The starting design is an antibody Fv set against a DUF427 domain-containing protein, which it meets mainly through its heavy-chain loops.

Target: MQAQWNGKVIASSNNIVMVDGNAYFPLEDLDQVYFEPSSHTTECGWKGTASYYNINVDGKVNENAAWFYANPKEAAKQIKGRVAFWKGVVVN

Starting design: VH: QVQLVQSGAEVKKPGSSVKVSCKASGGTFIISYISWVRQAPGQGLEYLGEVFPYYDTTNYNKKFKGRVTITADKSTSTAYMELSSLRSEDTAVYYCARSMSGGPYDDGGLAYWGQGTMVTVSS VL: DVVMTQSPLSLPVTLGQPASISCRSSQSLLDSDGYTDLNWFQQRPGQSPRRLIYKASFRDSGVPDRFSGSGSGTDFTLKISRVEAEDVGVYYCMQSLEYPYTFGQGTKLEIK

Co-folded model of the target and the binder:
């Protein structure tokens, strides 16, 4: 399974966890050159606090387009530290 | 796809109780908020409460003063709403509704709705 | 409880024309994540409600793009850019900032 944005494969893995319709990639399967830390956080009542990365491909920035849970709640423990994508990132 | 199927219509006498079921198919029942909303004939919508099945946690509209009990059975993917001490003004269509799947944050719920259950309270 | 007030309560519209429904809350609906917890629902005659808009402006999957939501703080608007016959029904706003969730009175949209 791959994640692509702005013409680049930014993550590729055969070790995906599917939760609630989202594919969660192991952090080590991200191509780190495309990811920048973000200070943005959001709350999910059953998963916990989401943290974010910005995606930067060839100078085009997709802000907060990747999220993960560093310390998820029990119902989401299987996705701890794994990264999911939205905001026009294609996962297939 | 996500589908919520509710139990059939009920006719009840004042002072009795009613228990409405809501069976979920598609999606992930145990990690979805299941909410209950009612609508009296010709009237608007009124929130009753919700359950989150994984944690078995509930939130209730205090207007009902403990008359509402909402539960979930994870083994059958079914939520229940029980309303006790029925009065004629409890005559309404009762809906269950659930949260939308996907995304990093809570969406406020009520994304997918059941077909409704008419409960008529008359002597 | 947060009070939600809709206007108008009755909205006759000519087919193909725009429609606008207002909703006001008794307090700000801005949540701690920076989103506005205001939702819009459509209830067609004889049907269950259907969510159209969440977080004030996000359209649910399968909702036509002629529906749009806007607003912040305490004042919100649902717009239909071009009313179709299938849009007949009652529209409700709902706040999901705090329990219990509360609805506006509803706006009945009719084709005149």
């Amino acid at each position: 399974m791959q994640a692509q944005w702005n013409g680049k494969v930014i993550a590729s893995s055969n070790n995906i966890v599917m939760v609630d319709g989202n594919a969660y990639f192991p952090l080590e399967d991200l191509d780190q050159v495309y990811f920048e830390p973000s200070s943005h956080t959001t709350e999910c009542g059953w998963k916990g606090t989401a943290s974010y990365y910005n995606i930067n491909v060839d100078g085009k920035v997709n802000e907060n387009a990747a999220w993960f849970y560093a310390n998820p709640k029990e119902a989401a423990k299987q996705i701890k530290g794994r990264v999911a994508f939205w905001k026009g990132v294609v996962v297939n | 796809q996500v589908q919520l199927v509710q139990s059939g219509a009920e006719v009840k006498k004042p002072g009795s109780s009613v228990k409405v079921s809501c069976k979920a198919s598609g999606g992930t029942f145990i990690i979805s908020y299941i909410s209950w909303v009612r609508q009296a004939p010709g009237q608007g919508l009124e929130y009753l409460g919700e359950v989150f099945p994984y944690y078995d946690t509930t939130n209730y509209n205090k207007k009902f003063k403990g008359r509402v009990t909402i539960t979930a059975d994870k083994s059958t993917s079914t939520a229940y709403m029980e309303l006790s001490s029925l009065r004629s003004e409890d005559t309404a269509v009762y809906y269950c509704a659930r949260s939308m799947s996907g995304g990093p944050y809570d969406d406020g719920g009520l994304a997918y709705w059941g077909q409704g259950t008419m409960v008529t309270v008359s002597s | 409880d947060v009070v939600m007030t809709q206007s108008p309560l009755s909205l006759p519209v000519t087919l193909g024309q725009p429609a606008s429904i207002s909703c006001r809350s008794s307090q700000s609906l801005l949540d701690s994540d920076g989103y506005t917890d205001l939702n819009w629902f459509q209830q067609r005659p004889g049907q269950s409600p259907r969510r159209l808009i969440y977080k004030a402006s996000f359209r649910d999957s399968g909702v036509p793009d002629r529906f749009s939501g806007s607003g912040s703080g305490t004042d919100f608007t649902l717009k239909i850019s071009r009313v179709e016959a299938e849009d007949v029904g009652v529209y409700y706003c709902m706040q999901s900032l705090e329990y219990p969730y509360t609805f506006g009175q509803g706006t009945k949209l009719e084709i005149k």

Numbering is sequential along each chain, and binder residues are marked heavy or light. Heavy I31, F52, Y54 and Y55 cover a loop patch formed by target W46, E74 and A75. CDR-H3 runs from target D20 past K47 to C44 and G45, resting heavy P104 against target Y52, W67 and W86. Light D33 lies beside target T42 and E43. All structures and binding effects described here come from computation, not measurement. Each trial is made from, and compared with, the best design so far, called the template.

## Trial 1: heavy 101

The mutation is S to A at heavy position 101, where the CDR-H3 serine touches and hydrogen-bonds to target D20. With alanine, the complex is predicted to be less stable. No reliable pose emerges, but loss of the hydroxyl is a plausible cause.

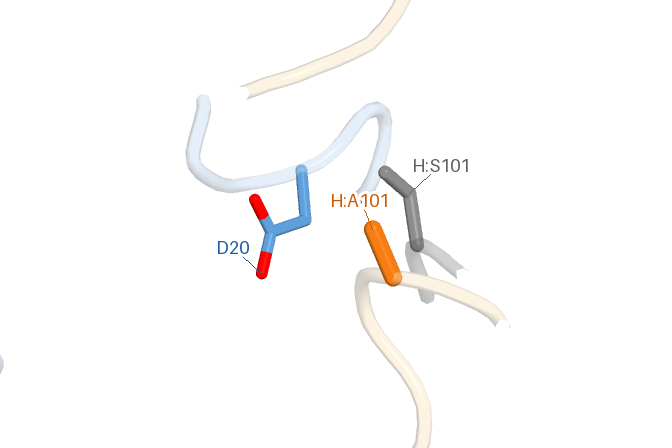
S to A at heavy position 101 beside target D20, with the old side chain gray, the new one orange and target residues blue. These views use one predicted model apiece and draw its polar contacts as dashes; the text counts only contacts that most of the models share.

## Trial 2: heavy 104

P to Y at heavy position 104 replaces a proline that sits against target Y52, W67 and W86 and bonds through its backbone to target Y69. Carrying tyrosine, the binder is impaired in predicted binding. Its placement is uncertain; the aromatic cluster may lack room for a larger ring, or the loop may need proline's stiffness.

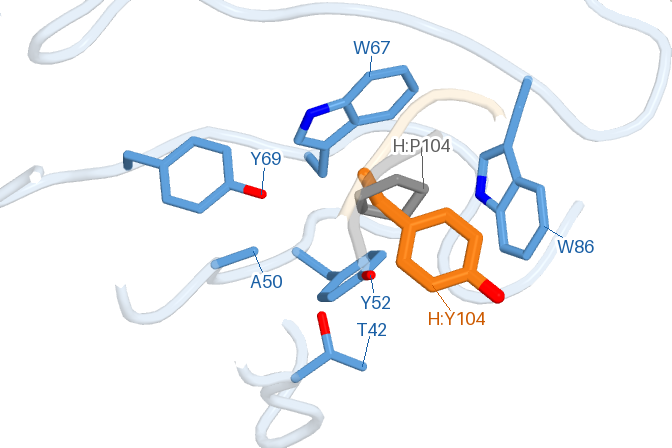
P to Y at heavy position 104, with target Y52, W67, Y69 and W86.

## Trial 3: heavy 52 and 100, light 35

This trial combines F to I at heavy position 52, M to H at heavy position 100 and Y to I at light position 35. The phenylalanine lies against target W46, the methionine grazes target D20, and the tyrosine brushes target H40, T42 and W86. After these mutations, the binder is expected to lose affinity. There is no dependable structure, and the loss cannot be assigned to any one change.

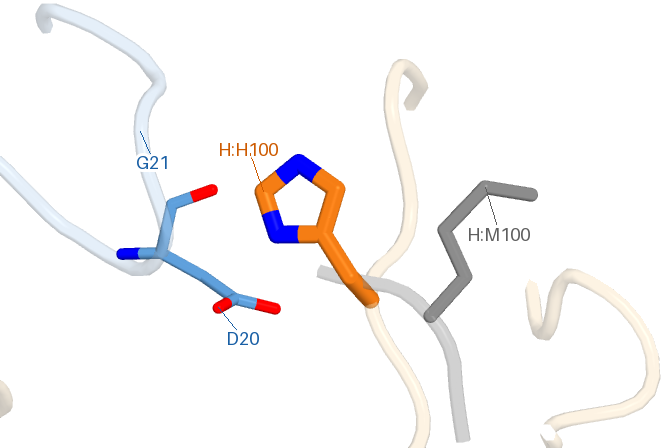
M to H at heavy position 100, with target D20 and G21.

## Trial 4: heavy 55

Y to S at heavy position 55 shortens a CDR-H2 residue that contacts target W46 and A75 and hydrogen-bonds to the backbone of target E74 and A75. For this variant, modelled binding deteriorates. The pose is unresolved, though serine is probably too short to make those contacts.

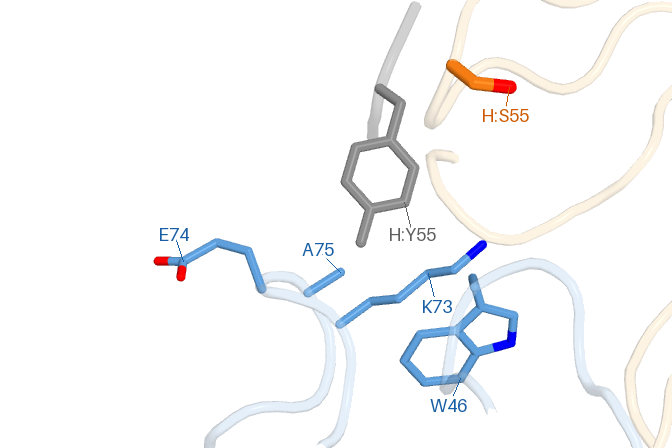
Y to S at heavy position 55, with target W46, K73, E74 and A75.

## Trial 5: heavy 54

Y to A at heavy position 54 removes the neighbouring ring, which rests on target E74 and A75. The resulting complex is computed to be less stable. Its contacts cannot be read with confidence, but a methyl group would cover little of this loop.

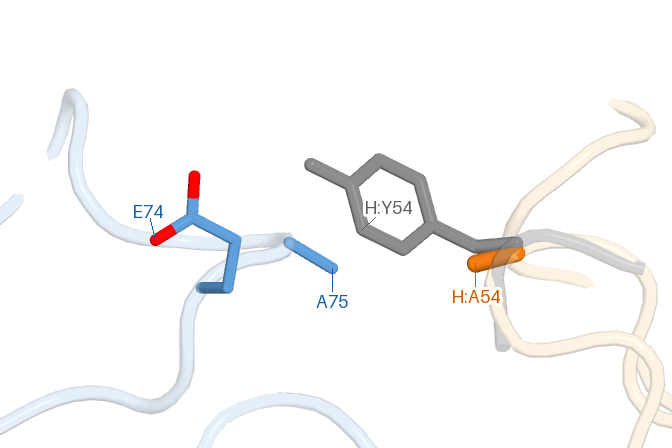
Y to A at heavy position 54, overlaid on the template's pose, with target E74 and A75.

## Trial 6: heavy 33

Y to Q at heavy position 33 alters a CDR-H1 residue in marginal contact with target G45 and W46. Carrying glutamine, the binder is predicted to bind less well than the template. No pose is established, and the sparse original contacts do not explain the loss.

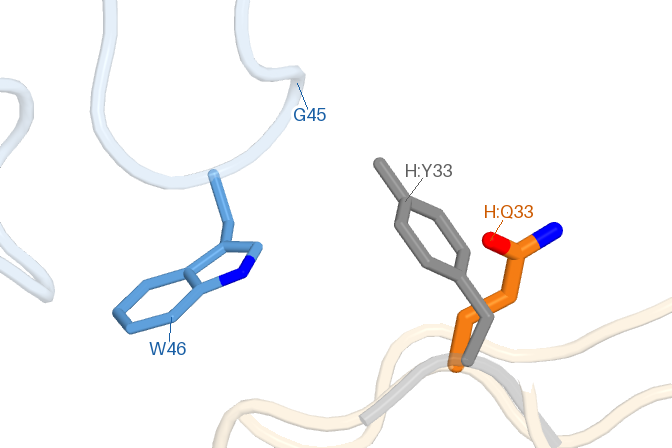
Y to Q at heavy position 33, overlaid on the template's pose, with target G45 and W46.

## Trial 7: heavy 101

S to H at heavy position 101 puts an imidazole in place of the hydroxyl bonded to target D20. After this mutation, predicted affinity is about level with the template, which is retained. Histidine skims target D20, N22, C44, W46 and K47, and these weak contacts may offset the missing serine bond.

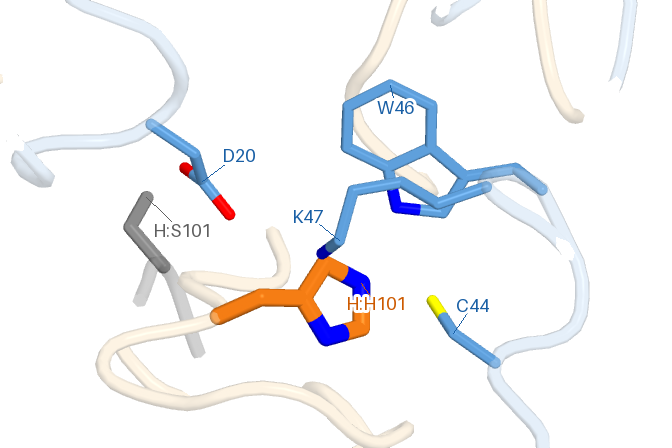
S to H at heavy position 101, with target D20, C44, W46 and K47.

## Trial 8: light 33

D to N at light position 33 changes a CDR-L1 residue that contacts target T42 and E43 and hydrogen-bonds to the E43 backbone. For this variant, predicted binding improves greatly, and it becomes the template. Asparagine keeps the same contacts, while heavy Y105 now reaches target T42. The likely benefit is removal of a negative charge beside acidic target E43, with almost no change in shape.

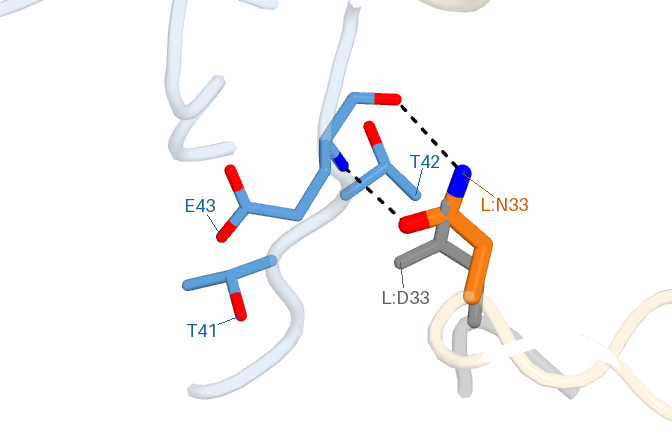
D to N at light position 33, with target T41, T42 and E43.

## Trial 9: heavy 101

S to G at heavy position 101 deletes the side chain that still bonds to target D20. With glycine, the complex is expected to be far less stable than the new template's. The model settles on no clear pose. Like alanine, glycine offers no polar side chain, and it may also loosen the loop.

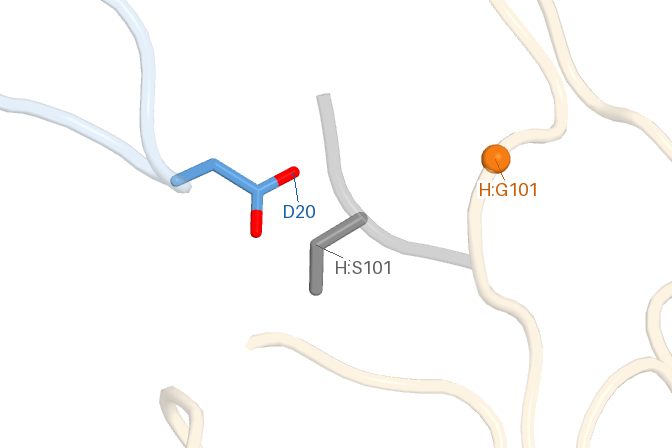
S to G at heavy position 101, overlaid on the template's pose, with target D20.

## Trial 10: light 33

N to R at light position 33 puts a long cation where asparagine meets target T42 and bonds to the E43 backbone. Carrying arginine, the binder is severely impaired in modelled binding. Its geometry is uncertain, but the site seems to prefer a compact neutral group to a bulky one, even of complementary charge.

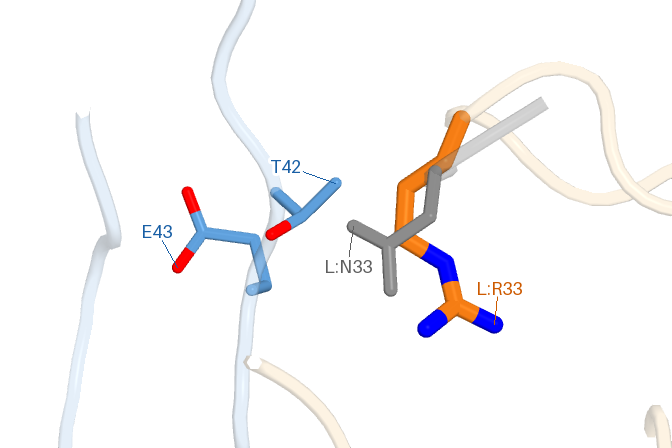
N to R at light position 33, overlaid on the template's pose, with target T42 and E43.

## Trial 11: heavy 102, 103 and 106

The heavy chain takes G to K at position 102, G to R at position 103 and D to P at position 106. The glycine backbones bond to target D20 and K47 respectively, while the aspartate contacts target C44 and bonds to the G45 backbone. After these mutations, the binder shows a large computed loss in affinity. Heavy K102 only grazes the target around D20, heavy R103 meets target W86, and heavy P106 stays on target C44. Heavy S101 gains a backbone bond to target D20, but the replaced residues' hydrogen bonds vanish, which may account for the combined result.

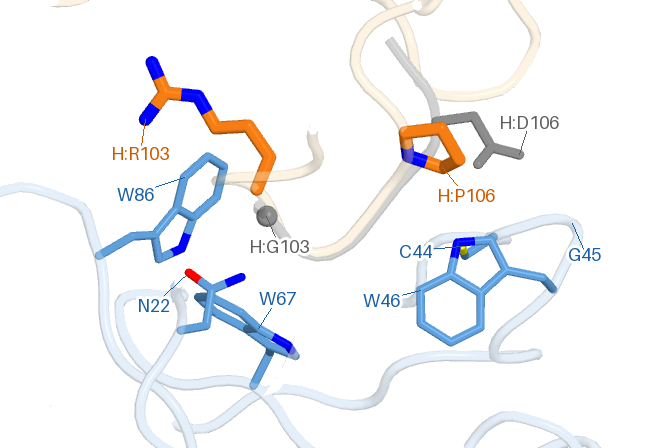
G to R at heavy position 103 and D to P at heavy position 106, with target N22, C44, G45, W46, W67 and W86.

## Trial 12: heavy 106

D to L at heavy position 106 makes nonpolar the side chain that lies on target C44 and bonds to the G45 backbone. For this variant, predicted binding deteriorates sharply. Leucine scarcely reaches target C44 and K47, and the pose shifts: heavy Y55 no longer rests on target W46, and heavy S101 and G102 lose bonds to target D20. The aspartate probably helps anchor the whole loop.

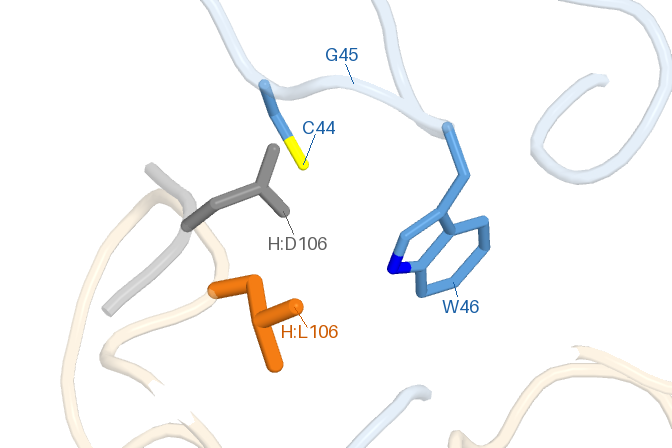
D to L at heavy position 106, with target C44, G45 and W46.

## Trial 13: heavy 55

Y to F at heavy position 55 removes the hydroxyl from a tyrosine that, in this template, contacts target W46 and A75 and bonds to their backbones. The complex is predicted to be much less stable. Phenylalanine holds no consistent contact, and heavy Y105 leaves target T42. Together with the serine result, this suggests that the site needs a hydroxyl held out on a ring.

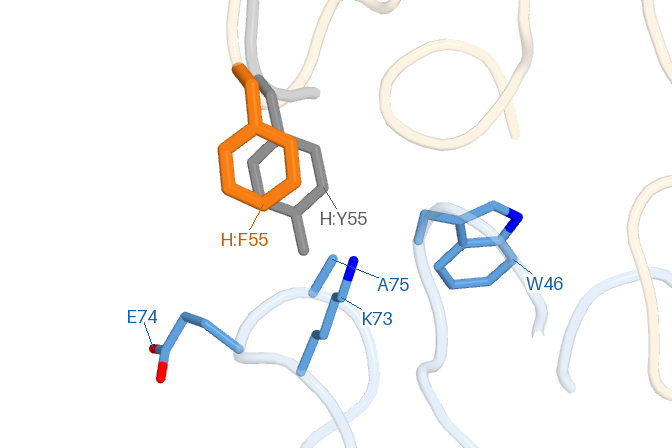
Y to F at heavy position 55, with target W46, K73, E74 and A75.

## Trial 14: heavy 101

S to D at heavy position 101 places a carboxylate where serine bonds to target D20. Carrying aspartate, the binder is improved in predicted binding and becomes the template. Heavy D101 forms a salt bridge with target K47, hydrogen-bonds to target N22 and Y24, bonds through its backbone to target D20 and N22, and lies against target V19, D20 and W46. Heavy R98 pairs with target D20, and heavy I31 and F52 reach target A75. This network apparently outweighs the loss of heavy G102's bonds to target D20 and heavy Y105's contact with target T42.

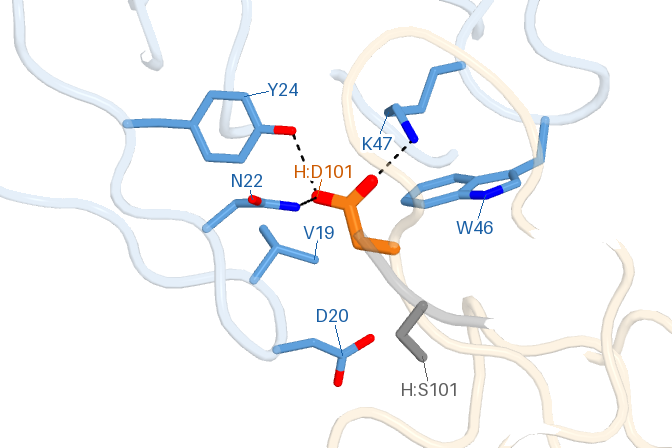
S to D at heavy position 101, with target V19, D20, N22, Y24, W46 and K47.

## Trial 15: heavy 99 and 105, light 35

This trial joins S to G at heavy position 99, Y to I at heavy position 105 and Y to L at light position 35. The serine grazes target D20; heavy Y105 rests on target W86, which light Y35 only brushes. After these mutations, the binder shows a computed gain in affinity, and all three enter the template. Heavy I105 contacts target T42, while heavy G99 and light L35 make no lasting contact. Heavy Y55 comes off target W46, light N33 stops packing against target E43, and heavy P104 loses its bond to target Y69. The contacts do not readily explain the gain, and no single mutation can be credited.

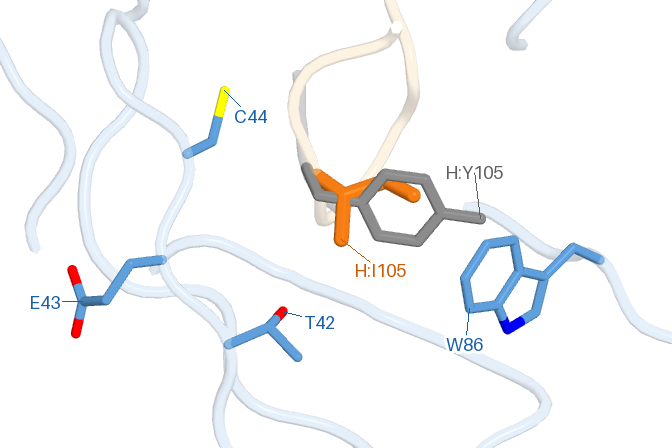
Y to I at heavy position 105, with target T42, E43, C44 and W86.

## Trial 16: light 35

L to F at light position 35 returns a ring to a site where leucine has no stable target contact. For this variant, predicted binding is essentially unchanged, so leucine stays. Phenylalanine just reaches target W86, heavy Y55 regains target W46, and light N33 again lies against target E43. These additions seem to bring little net benefit.

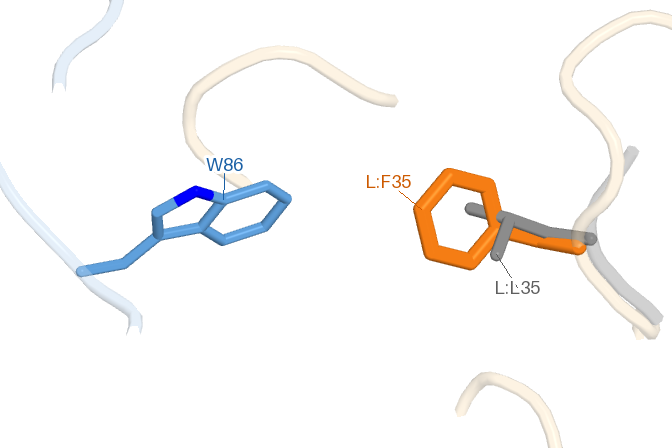
L to F at light position 35, with target W86.

## Trial 17: heavy 106

D to E at heavy position 106 lengthens the acid that contacts target C44 and bonds to the G45 backbone. With glutamate, the complex is expected to be less stable, and aspartate is kept. Glutamate preserves both interactions and also rests on target G45, while heavy Y55 meets target E74 and heavy P104 bonds to target Y69. The contacts leave the loss unexplained; the longer side chain may be costlier to hold in place.

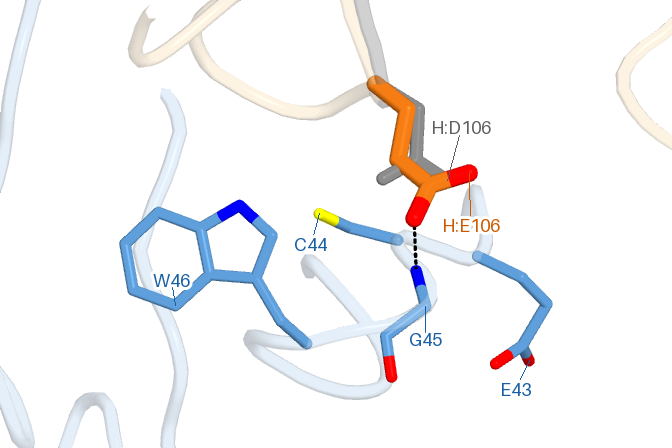
D to E at heavy position 106, with target E43, C44, G45 and W46.

## Final design

The best design is the trial 15 variant, predicted to bind far better than the start, with a confidently modelled interface. It carries heavy G99, D101 and I105, and light N33 and L35.

Final design: VH: QVQLVQSGAEVKKPGSSVKVSCKASGGTFIISYISWVRQAPGQGLEYLGEVFPYYDTTNYNKKFKGRVTITADKSTSTAYMELSSLRSEDTAVYYCARGMDGGPIDDGGLAYWGQGTMVTVSS VL: DVVMTQSPLSLPVTLGQPASISCRSSQSLLDSNGLTDLNWFQQRPGQSPRRLIYKASFRDSGVPDRFSGSGSGTDFTLKISRVEAEDVGVYYCMQSLEYPYTFGQGTKLEIK

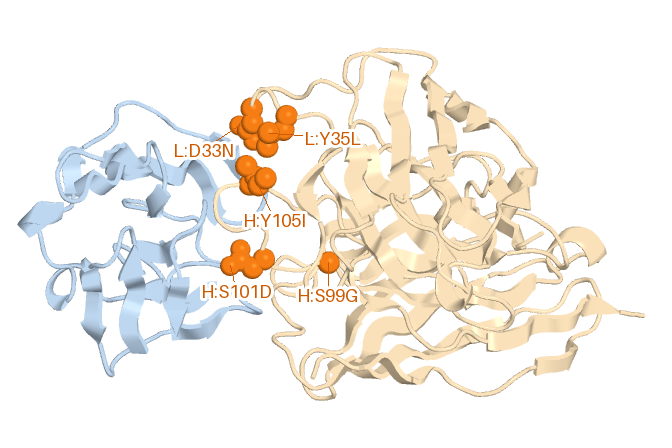
The final complex, with the target pale blue, the binder pale orange and side chains that differ from the start as orange spheres.

The predictions favor short, precisely placed polar side chains: aspartate at heavy 101 for target K47, N22 and Y24, aspartate at heavy 106 for the target G45 backbone, and neutral asparagine at light 33 beside target E43. They also favor proline at heavy 104 against target Y52, W67 and W86, and tyrosines at heavy 54 and 55 over target E74 and A75. Heavy I31 and F52 cover target W46, heavy R98 pairs with target D20, and heavy I105 meets target T42, although none of these is tested alone.

The predictions disfavor alanine or glycine at heavy 101, a longer or nonpolar residue at heavy 106, and aspartate or arginine at light 33. They likewise argue against tyrosine at heavy 104, glutamine at heavy 33, trimming heavy 54, and giving up either the ring or the hydroxyl at heavy 55.